# Reading an antibody interface on primosomal replication protein N

A glutamate stands out on this face of the target: an acid on a β-strand, with a valine, an alanine and a serine close by. A binder has to satisfy its charge and cover its small neighbours at once. The target is primosomal replication protein N from a Burkholderiaceae bacterium, a protein that helps bacteria restart stalled DNA replication. The binder is an antibody Fv, a heavy and a light variable domain.

Structures and binding outcomes alike are computed by a structure prediction model, not measured.

Target sequence: MNQLRIRGKPVAKSALRYTPAGIAVLEASFAHEATVTEAAAERTLTFEFAAIALGAVAQALDREPLGKPMTLEGFIAPRTRRSTRLVMHITEFKITD

Starting binder, heavy then light: VH: QVQLQQPGAELVKPGASVKLSCKASGYTFTSYYMHWVKQRPGRGLEWIGRIASVIGTTAYNEKFKSKATLTVDKPSSTAYMALSSLTSADSAVYYCARLDIYFLKSELYWGQGTTLTVSS VL: QAVVTQESALTTSPGETVTLTCRSSTGAITEDDDANWVQEKPDHLFTGLIGGTSNRIPGVPARFSGSLIGDKAALTITGGQTEDEAIYFCALDYNAHLVFGGGTKLTVL

In silico complex, binder last:
């Protein structure tokens, strides 16, 4: 199981690019703020995280205005094959109010 | 083509404040961070901070947190850096830069810099 | 708090290969760090050379390459030219927070 659901606002994005096989690629940075409960204590999280989208999702995300809140779904993976840095791979998103 | 236009020089007195401008053209201003960098003669580069142009969220080098304030004006595609309580140590060249270095395919664009002189 | 350290000066000759290095006080530079290289020529002319440790920026001559060597990031100029005389800065990036090195003055004699 490798499933991630998170809210964020896109604050930066790459130009849309294509793999040699013709798959669209979009990289983006998201601002996240949430209050979570951990070990019976509330904790406020404020951070930015890196994400990538491929294919139709990349094209759809590229058309959206930056700064709007979104709910993102996807999975986490290493940035490159040997990296310990994780990025979110977005497989689906929805604009939130 | 990407251009970042800065005034060439500013002359101010100690204790005053100044607001440096950086007008962007040739790209979608709201899609990228704007970074600010300080260069003193004979001393390398110091990163001051960055601002997300779309929503105005910032990150600062701790050294500059009480010195610099970054803002943007989206309609004019202009980034600003305000520097407060100026001293001779603030005399430097200040660059705005679009540094897409967090993406795997980075692009790097620099303004020509504004020379700030703090002198009585 | 990170300190990024570079050679203060290096000398090379036209046609020679020279390697500039960049080291972090916080530990080895790895593929997880985004080492970047910029060139400064007279009158504050900055040109980006390498992003993401090894990605040559479009329009940069092929003689410039970026890599990791041991614990350091490296900029290699293969077959240096007289116009490569400049100051070269390394910057480490983590989520768009940057730390610059002190710069290496390269002299081409």
């Amino acid at each position: 199981m490798n499933q991630l659901r998170i809210r964020g606002k896109p604050v930066a994005k790459s130009a849309l690019r294509y793999t040699p096989a013709g798959i669209a690629v979009l990289e983006a940075s998201f601002a996240h703020e949430a209050t979570v409960t951990e070990a019976a204590a509330e904790r406020t999280l404020t951070f930015e995280f890196a994400a990538i989208a491929l294919g139709a999702v990349a094209q759809a995300l590229d058309r959206e205005p930056l700064g709007k809140p979104m709910t993102l779904e996807g999975f986490i993976a290493p940035r490159t094959r040997r990296s310990t840095r994780l990025v979110m791979h977005i497989t689906e998103f929805k604009i939130t109010d | 083509q990407v251009q970042l236009q800065q005034p060439g020089a500013e002359l101010v007195k100690p204790g005053a404040s100044v607001k440096l401008s950086c007008k962007a053209s040739g790209y979608t201003f709201t899609s990228y961070y704007m970074h600010w960098v300080k260069q003193r003669p004979g001393r390398g580069l110091e990163w001051i901070g960055r601002i997300a142009s779309v929503i105005g969220t910032t990150a600062y080098n701790e050294k500059f947190k009480s010195k610099a304030t970054l803002t943007v004006d989206k309609p004019s595609s202009t980034a600003y850096m305000a520097l407060s309580s100026l001293t001779s140590a603030d005399s430097a060249v200040y660059y705005c830069a679009r540094l897409d270095i967090y993406f795997l395919k980075s692009e790097l664009y620099w303004g020509q810099g504004t020379t700030l002189t703090v002198s009585s | 708090q990170a300190v990024v350290t570079q050679e203060s000066a290096l000398t090379t000759s036209p046609g020679e290969t020279v390697t500039l290095t960049c080291r972090s006080s916080t530990g080895a530079i790895t593929e997880d760090d985004d080492a970047n290289w910029v060139q400064e020529k007279p009158d504050h002319l900055f040109t980006g050379l390498i992003g993401g440790t090894s990605n040559r920026i479009p329009g940069v001559p092929a003689r410039f390459s970026g890599s990791l060597i041991g614990d350091k990031a490296a900029l290699t100029i293969t077959g240096g030219q007289t116009e490569d005389e400049a100051i070269y800065f390394c910057a480490l990036d983590y989520n768009a927070h940057l730390v610059f090195g002190g710069g290496t003055k390269l002299t081409v004699l």

Residues are numbered sequentially along each chain. The glutamate is target Glu48. In the starting model, heavy Arg50 forms a salt bridge with it, and heavy Tyr33 hydrogen-bonds to it while covering target Val11, Ala12 and Ser29. Heavy Ala52, Val54 and Ile55 lie against Val11, the last two also reaching Gly67. The third heavy loop, residues 102 to 105, runs along target Lys13, Ser14, Arg17 and Glu27. On the light chain, Asp32 and Asp34 meet a basic stretch that includes target Arg79 and Arg85.

Each variant below is compared with the incumbent, the best design so far, and replaces it only if predicted to bind better.

## Heavy L104R

In what direction, if any, would heavy L104R move binding to the target?

No direction; predicted binding stays about where it is, and the incumbent keeps Leu104. This leucine, in the third heavy loop, packs against target Glu27 and hydrogen-bonds to it through its backbone. Arg104 makes only slight contact with Arg17 and Glu27. Elsewhere, heavy Ile55 gains packing on target Lys9, and light Asp93 gains a salt bridge with Arg85. Those gains may offset what is lost at Glu27.

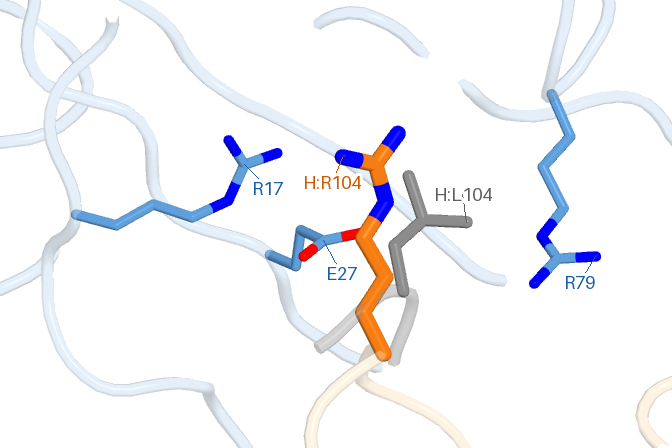
Close-up of heavy L104R with target Arg17, Glu27 and Arg79; the old side chain is gray, the new one orange and the target's residues blue. Dashes in these pictures mark polar contacts in a single prediction; the text goes by what most predictions agree on, which may be fewer bonds.

## Heavy T57I

Say whether heavy T57I raises binding.

It does, by prediction, and Ile57 is carried forward. Position 57 is in the second heavy loop, at the edge of the contact. Thr57 only grazes target Glu48; Ile57 lightly touches Val11 and Ala31 as well. The likely reason is that a larger, fully hydrophobic side chain suits a valine and an alanine better than threonine does, though these contacts remain light.

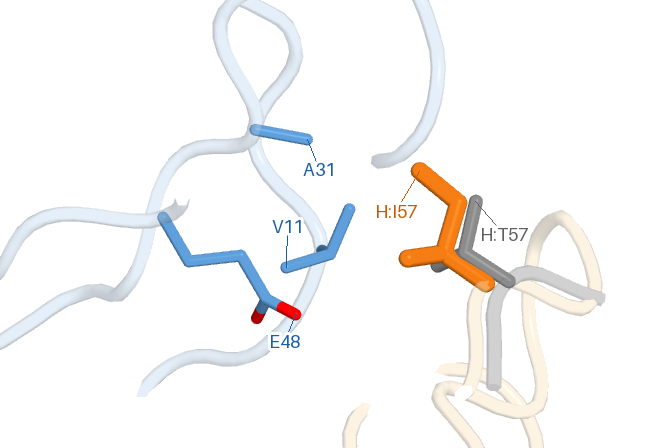
Close-up of heavy T57I with target Val11, Ala31 and Glu48.

## Heavy Y102W

Does heavy Y102W weaken or strengthen binding to the target?

Neither; the prediction is steady, so Tyr102 stays. The tyrosine's side chain hydrogen-bonds to the backbone of target Lys13 and packs on Ser14 and Glu27. Trp102 loses that hydrogen bond but spreads over Ala12, Lys13, Ser14, Glu27 and Ala28, while neighbouring heavy Phe103 gains contact with Arg79 and Thr80. Wider aromatic coverage may be roughly paying for the lost hydrogen bond.

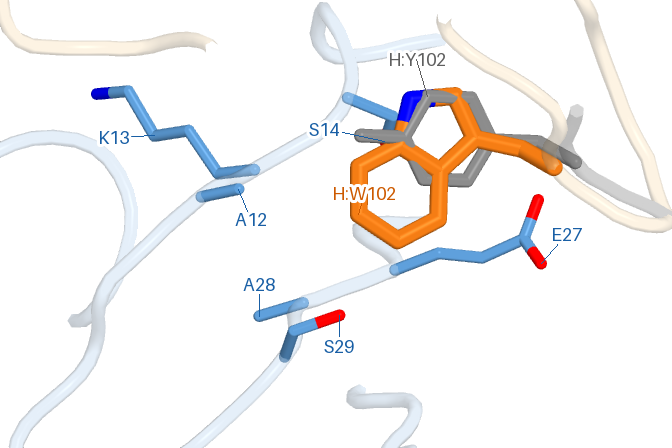
Close-up of heavy Y102W with target Ala12, Lys13, Ser14, Glu27, Ala28 and Ser29.

## Heavy S31E

Is the heavy S31E variant worse at binding than the running best?

No, the two are predicted to be comparable, and Ser31 stays. This first-loop residue pairs with target Lys13, backbone to backbone, and Glu31 keeps that bond. The new side chain adds a salt bridge with Lys13 and packing on Lys13 and Leu66, and heavy Phe103 again picks up Arg79 and Thr80. On paper this looks like a gain. One possible reason it isn't is that a charged pair must give up water to form, which can cancel much of its benefit.

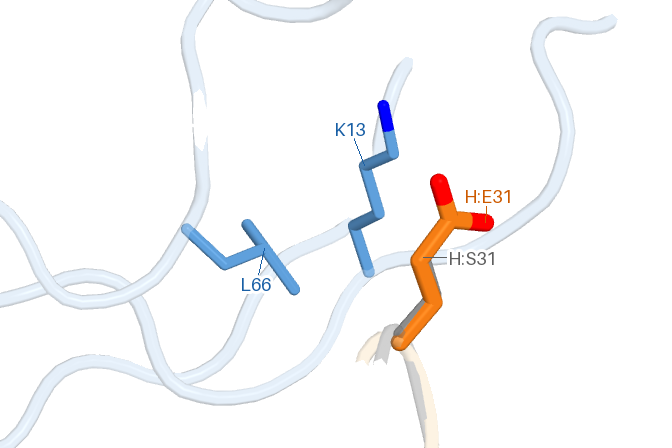
Close-up of heavy S31E with target Lys13 and Leu66.

## Heavy V54Q

With respect to the target, would you kindly let me know whether the heavy V54Q variant is predicted to be an improvement on the running best?

No, a step backward, and a large one; Val54 stays. In the second heavy loop, Val54 packs on target Val11, Leu66 and Gly67. With Gln54 the model can no longer place the binder with confidence, so there are no new contacts to read. Swapping a compact hydrophobic side chain for a longer polar one probably suits Val11 and Leu66 poorly.

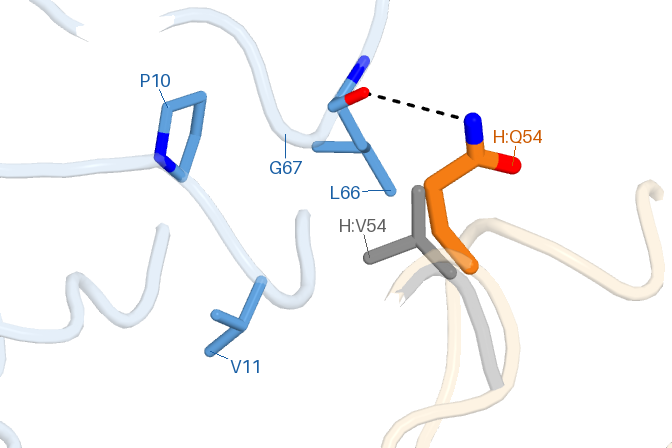
Close-up of heavy V54Q with target Pro10, Val11, Leu66 and Gly67.

## Heavy K105Q

In what direction, if any, would heavy K105Q move binding to the target?

Upward, the model predicts, and Gln105 joins Ile57 in the incumbent. Lys105, late in the third heavy loop, packs on target Arg17, one positive charge against another. Gln105 still packs there, adds Ser14, and hydrogen-bonds through its side chain to the backbone of Ala15. That new bond, made by an uncharged side chain, is a plausible source of the gain. Heavy Phe103 also gains Arg79 and Thr80, but the same gain accompanied Y102W and S31E without any predicted improvement.

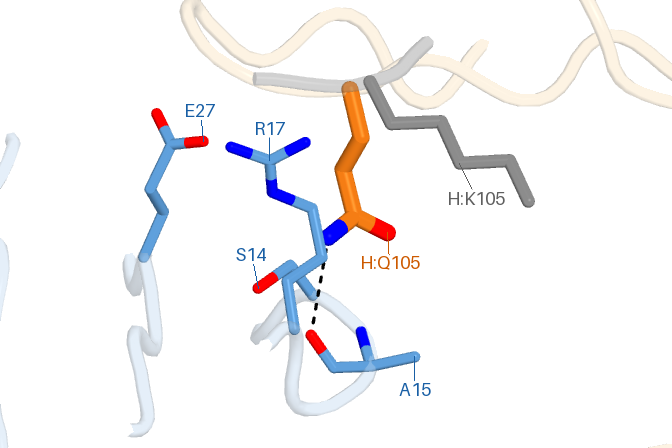
Close-up of heavy K105Q with target Ser14, Ala15, Arg17 and Glu27.

## Heavy F103P

Say whether heavy F103P raises binding.

It doesn't; predicted binding falls, and Phe103 stays. The phenylalanine hydrogen-bonds to target Glu27 through its backbone and packs on Arg79 and Thr80. Pro103 keeps only the packing on Arg79, and next door heavy Tyr102 loses its hydrogen bond to the backbone of Lys13. Proline is smaller, not aromatic, and stiffens the backbone, which may disturb the loop as well as shrink the contact.

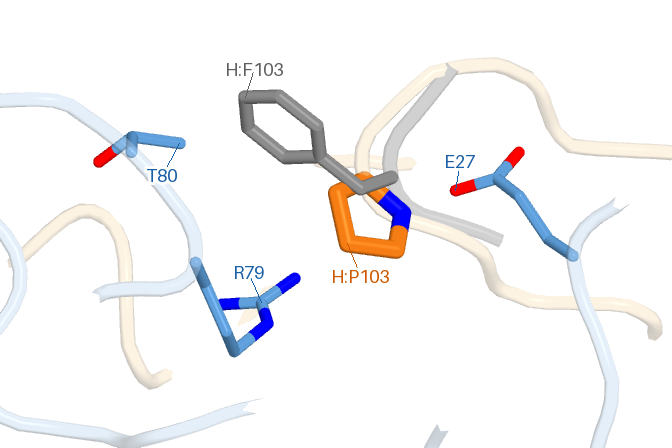
Close-up of heavy F103P with target Glu27, Arg79 and Thr80.

## Heavy Q105E

Does heavy Q105E weaken or strengthen binding to the target?

It weakens it, according to the prediction, so Gln105 stays. Glu105 forms a salt bridge with target Arg17 and still packs on it, but gives up Ser14 and the hydrogen bond to the backbone of Ala15. The attraction between opposite charges apparently does not make up for that loss.

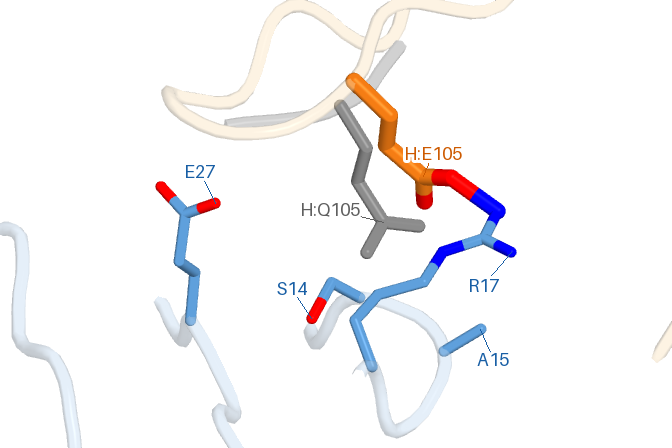
Close-up of heavy Q105E with target Ser14, Ala15, Arg17 and Glu27.

## Heavy Q105D

Is the heavy Q105D variant worse at binding than the running best?

Yes, it is predicted to be worse, and Gln105 stays again. Asp105 makes only slight contact with target Arg17 and Glu27, and the bond to Ala15 is gone. The loop shifts its contacts: heavy Phe103 gains Ala12, Lys13 and Ser14, while heavy Tyr102 loses its hydrogen bond to Lys13 and its packing on Lys13 and Ser14. Aspartate is shorter than glutamine, and probably too short to hold the same contacts.

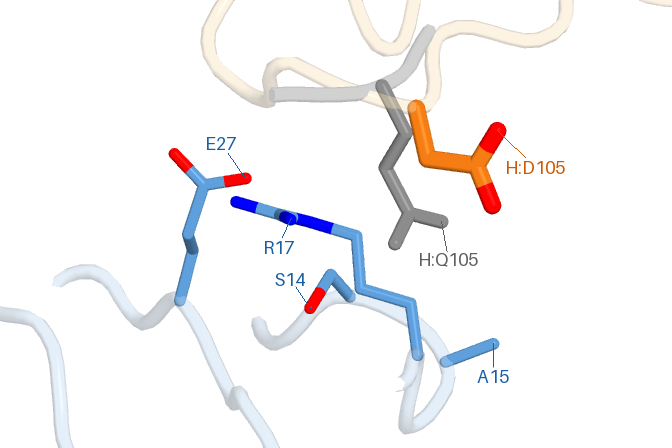
Close-up of heavy Q105D with target Ser14, Ala15, Arg17 and Glu27.

## Heavy A52S

With respect to the target, would you kindly let me know whether the heavy A52S variant is predicted to be an improvement on the running best?

No, a step backward, and again a large one; Ala52 stays. In the second heavy loop, Ala52 packs on target Val11, and Ser52 keeps only a trace of that contact. A polar hydroxyl facing a valine is a likely part of the problem, but so small a change in contacts does not fully explain so large a predicted drop.

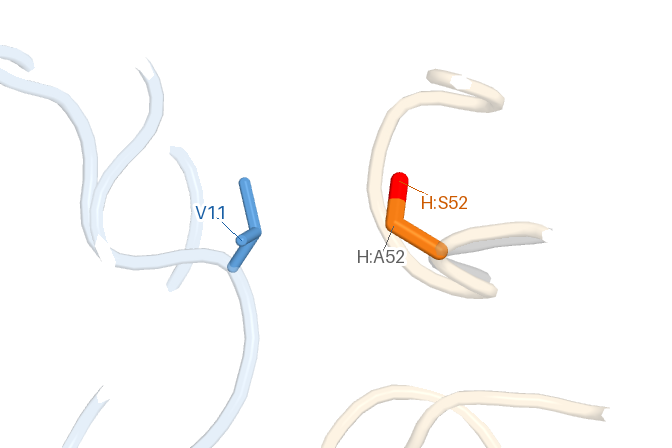
Close-up of heavy A52S with target Val11.

## Heavy Y33D

In what direction, if any, would heavy Y33D move binding to the target?

Downward, and far, by prediction; Tyr33 stays. This first-loop tyrosine covers target Val11, Ala12 and Ser29 and hydrogen-bonds to Glu48. With Asp33, the model finds no placement it trusts. Aspartate has no ring to cover the small residues, and its negative charge would probably be unwelcome near Glu48.

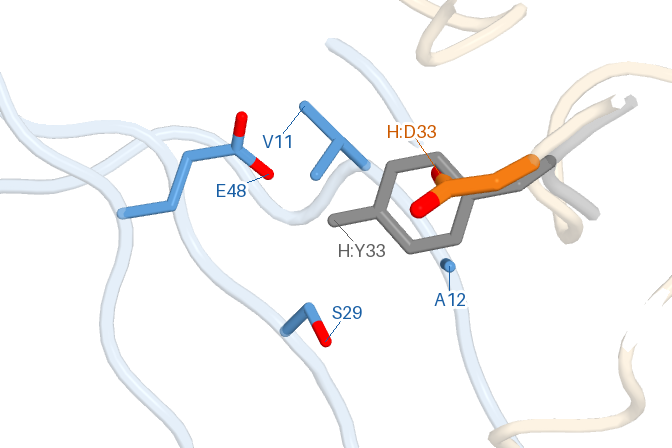
Close-up of heavy Y33D, the variant laid onto the earlier design's pose, with target Val11, Ala12, Ser29 and Glu48.

## Heavy S31T

Say whether heavy S31T raises binding.

It doesn't; predicted binding is flat, and Ser31 stays. Thr31 keeps the backbone pairing with target Lys13 and adds packing on Lys13 and Leu66. As with S31E, extra side-chain contact here brings no predicted benefit. The shared backbone bond may be what matters most at this position.

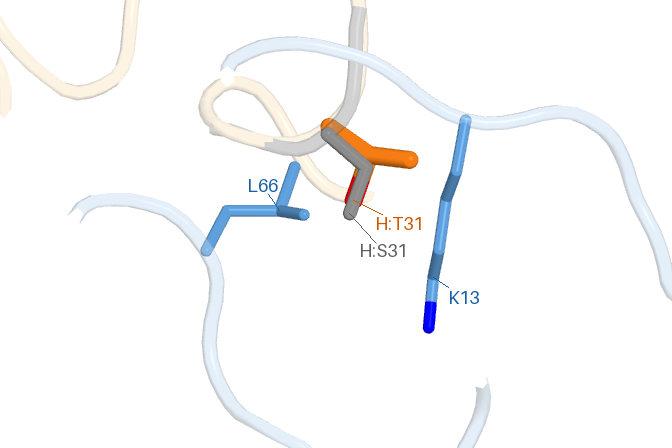
Close-up of heavy S31T with target Lys13 and Leu66.

## Heavy Y32E

Does heavy Y32E weaken or strengthen binding to the target?

It weakens it greatly in the prediction, and Tyr32 stays. Tyr32, also in the first heavy loop, makes only light contact with target Ala12 and Lys13, and with Glu32 the binder's placement becomes uncertain. The contacts do not explain this result: little is visibly lost, and a glutamate near a lysine might have been expected to do no harm.

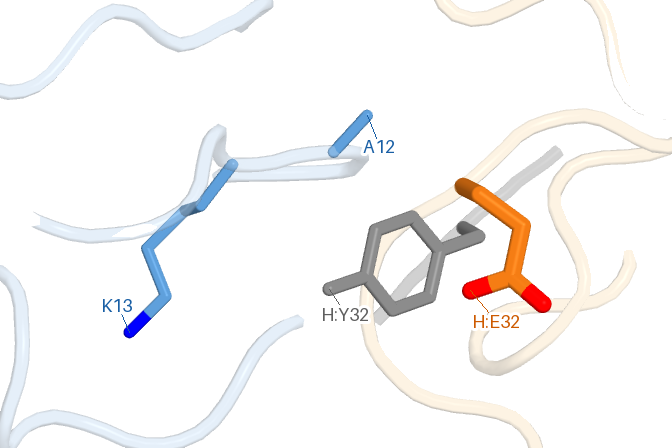
Close-up of heavy Y32E with target Ala12 and Lys13.

## Heavy Y33H

Is the heavy Y33H variant worse at binding than the running best?

Yes, worse by prediction, though not as severely as Y33D; Tyr33 stays. His33 keeps the hydrogen bond to target Glu48 and the packing on Val11, but loses Ala12 and Ser29. Its smaller ring probably covers too little of the strand surface.

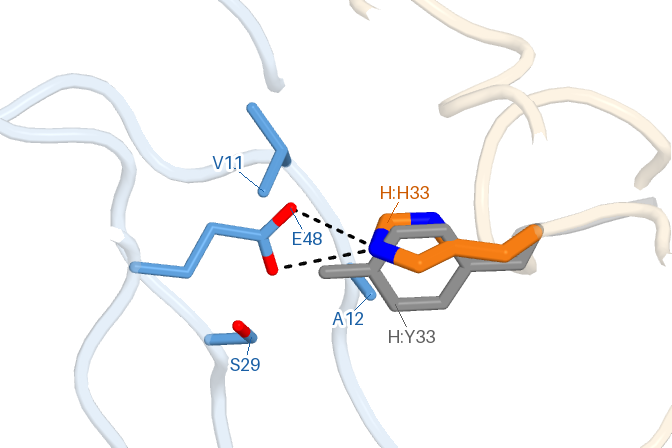
Close-up of heavy Y33H with target Val11, Ala12, Ser29 and Glu48.

## Heavy Y102T

With respect to the target, would you kindly let me know whether the heavy Y102T variant is predicted to be an improvement on the running best?

No, a step backward; Tyr102 stays. In the incumbent, Tyr102 hydrogen-bonds to the backbone of target Lys13 and packs on Lys13, Ser14 and Glu27. Thr102 has a hydrogen bond to Glu27 in place of all that, and heavy Gln105 loses its bond to Ala15. A small side chain without a ring likely leaves this patch underfilled.

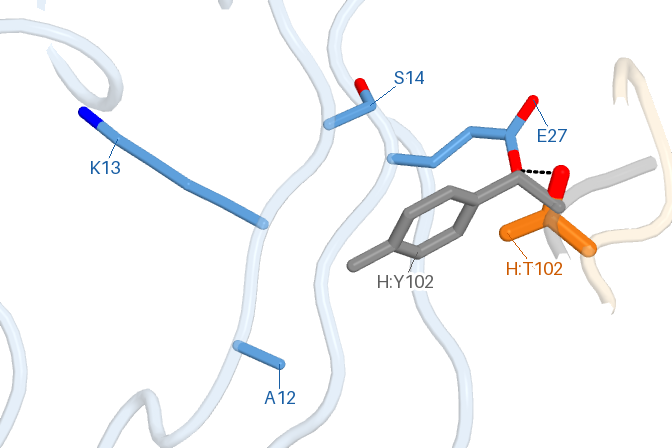
Close-up of heavy Y102T with target Ala12, Lys13, Ser14 and Glu27.

## Heavy Y102W again

In what direction, if any, would heavy Y102W move binding to the target, now that Gln105 is in place?

Upward, the model predicts, and Trp102 is carried forward. As before, tryptophan gives up the hydrogen bond to the backbone of Lys13 and packs on target Ala12, Lys13, Ser14, Glu27 and Ala28. Its broad aromatic surface is the likely asset. Gln105 is the only sequence difference from the earlier test, so it may help, but the contacts do not show how.

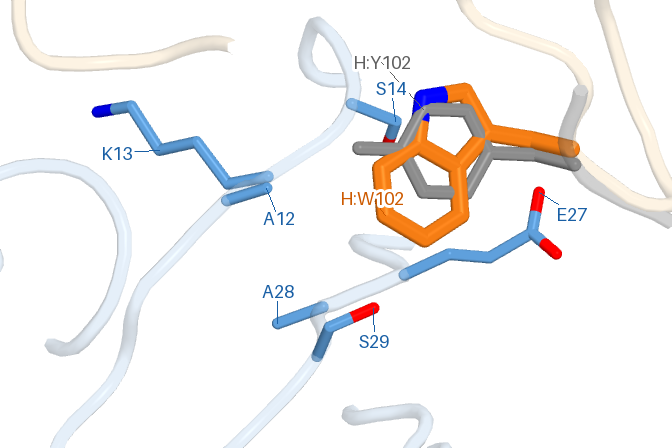
Close-up of heavy Y102W with target Ala12, Lys13, Ser14, Glu27, Ala28 and Ser29.

## The best design

The overall best is this last variant, which carries heavy T57I + K105Q + Y102W. It is predicted to bind far better than the start, with moderate confidence in its modelled interface.

Final binder, heavy then light: VH: QVQLQQPGAELVKPGASVKLSCKASGYTFTSYYMHWVKQRPGRGLEWIGRIASVIGITAYNEKFKSKATLTVDKPSSTAYMALSSLTSADSAVYYCARLDIWFLQSELYWGQGTTLTVSS VL: QAVVTQESALTTSPGETVTLTCRSSTGAITEDDDANWVQEKPDHLFTGLIGGTSNRIPGVPARFSGSLIGDKAALTITGGQTEDEAIYFCALDYNAHLVFGGGTKLTVL

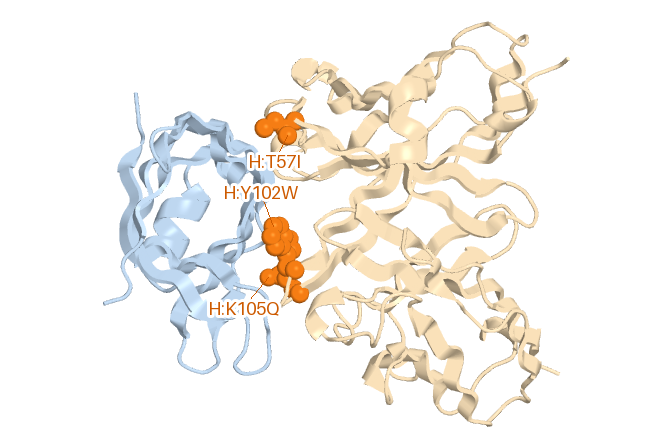
The whole final complex, target pale blue and binder pale orange, with the side chains that differ from the start as orange spheres.

## What this target wants from a binder

Around target Val11, the predictions favor small or medium hydrophobic side chains: alanine at heavy 52, valine at 54 and, at the edge, isoleucine at 57. Polar replacements at 52 and 54 are predicted to be very costly.

Beside Glu48, they favor tyrosine at heavy 33, which pairs ring coverage with a hydrogen bond. Histidine falls short, and aspartate does far worse. Tyrosine at 32 also looks worth keeping, for reasons the contacts leave open.

Along Lys13 to Arg17, they favor a large aromatic at heavy 102, with tryptophan ahead of tyrosine only once Gln105 is present, and phenylalanine rather than proline at 103. At 105, neutral glutamine beats lysine, glutamate and aspartate, so a salt bridge with Arg17 is no substitute for the bond to Ala15.

Heavy 31 and 104 tolerate the changes tried, and offer little to gain from them. Heavy Arg50 and the light-chain aspartates, which face Glu48 and the target's arginines with opposite charge, look sensible to keep, but no variant here tests them.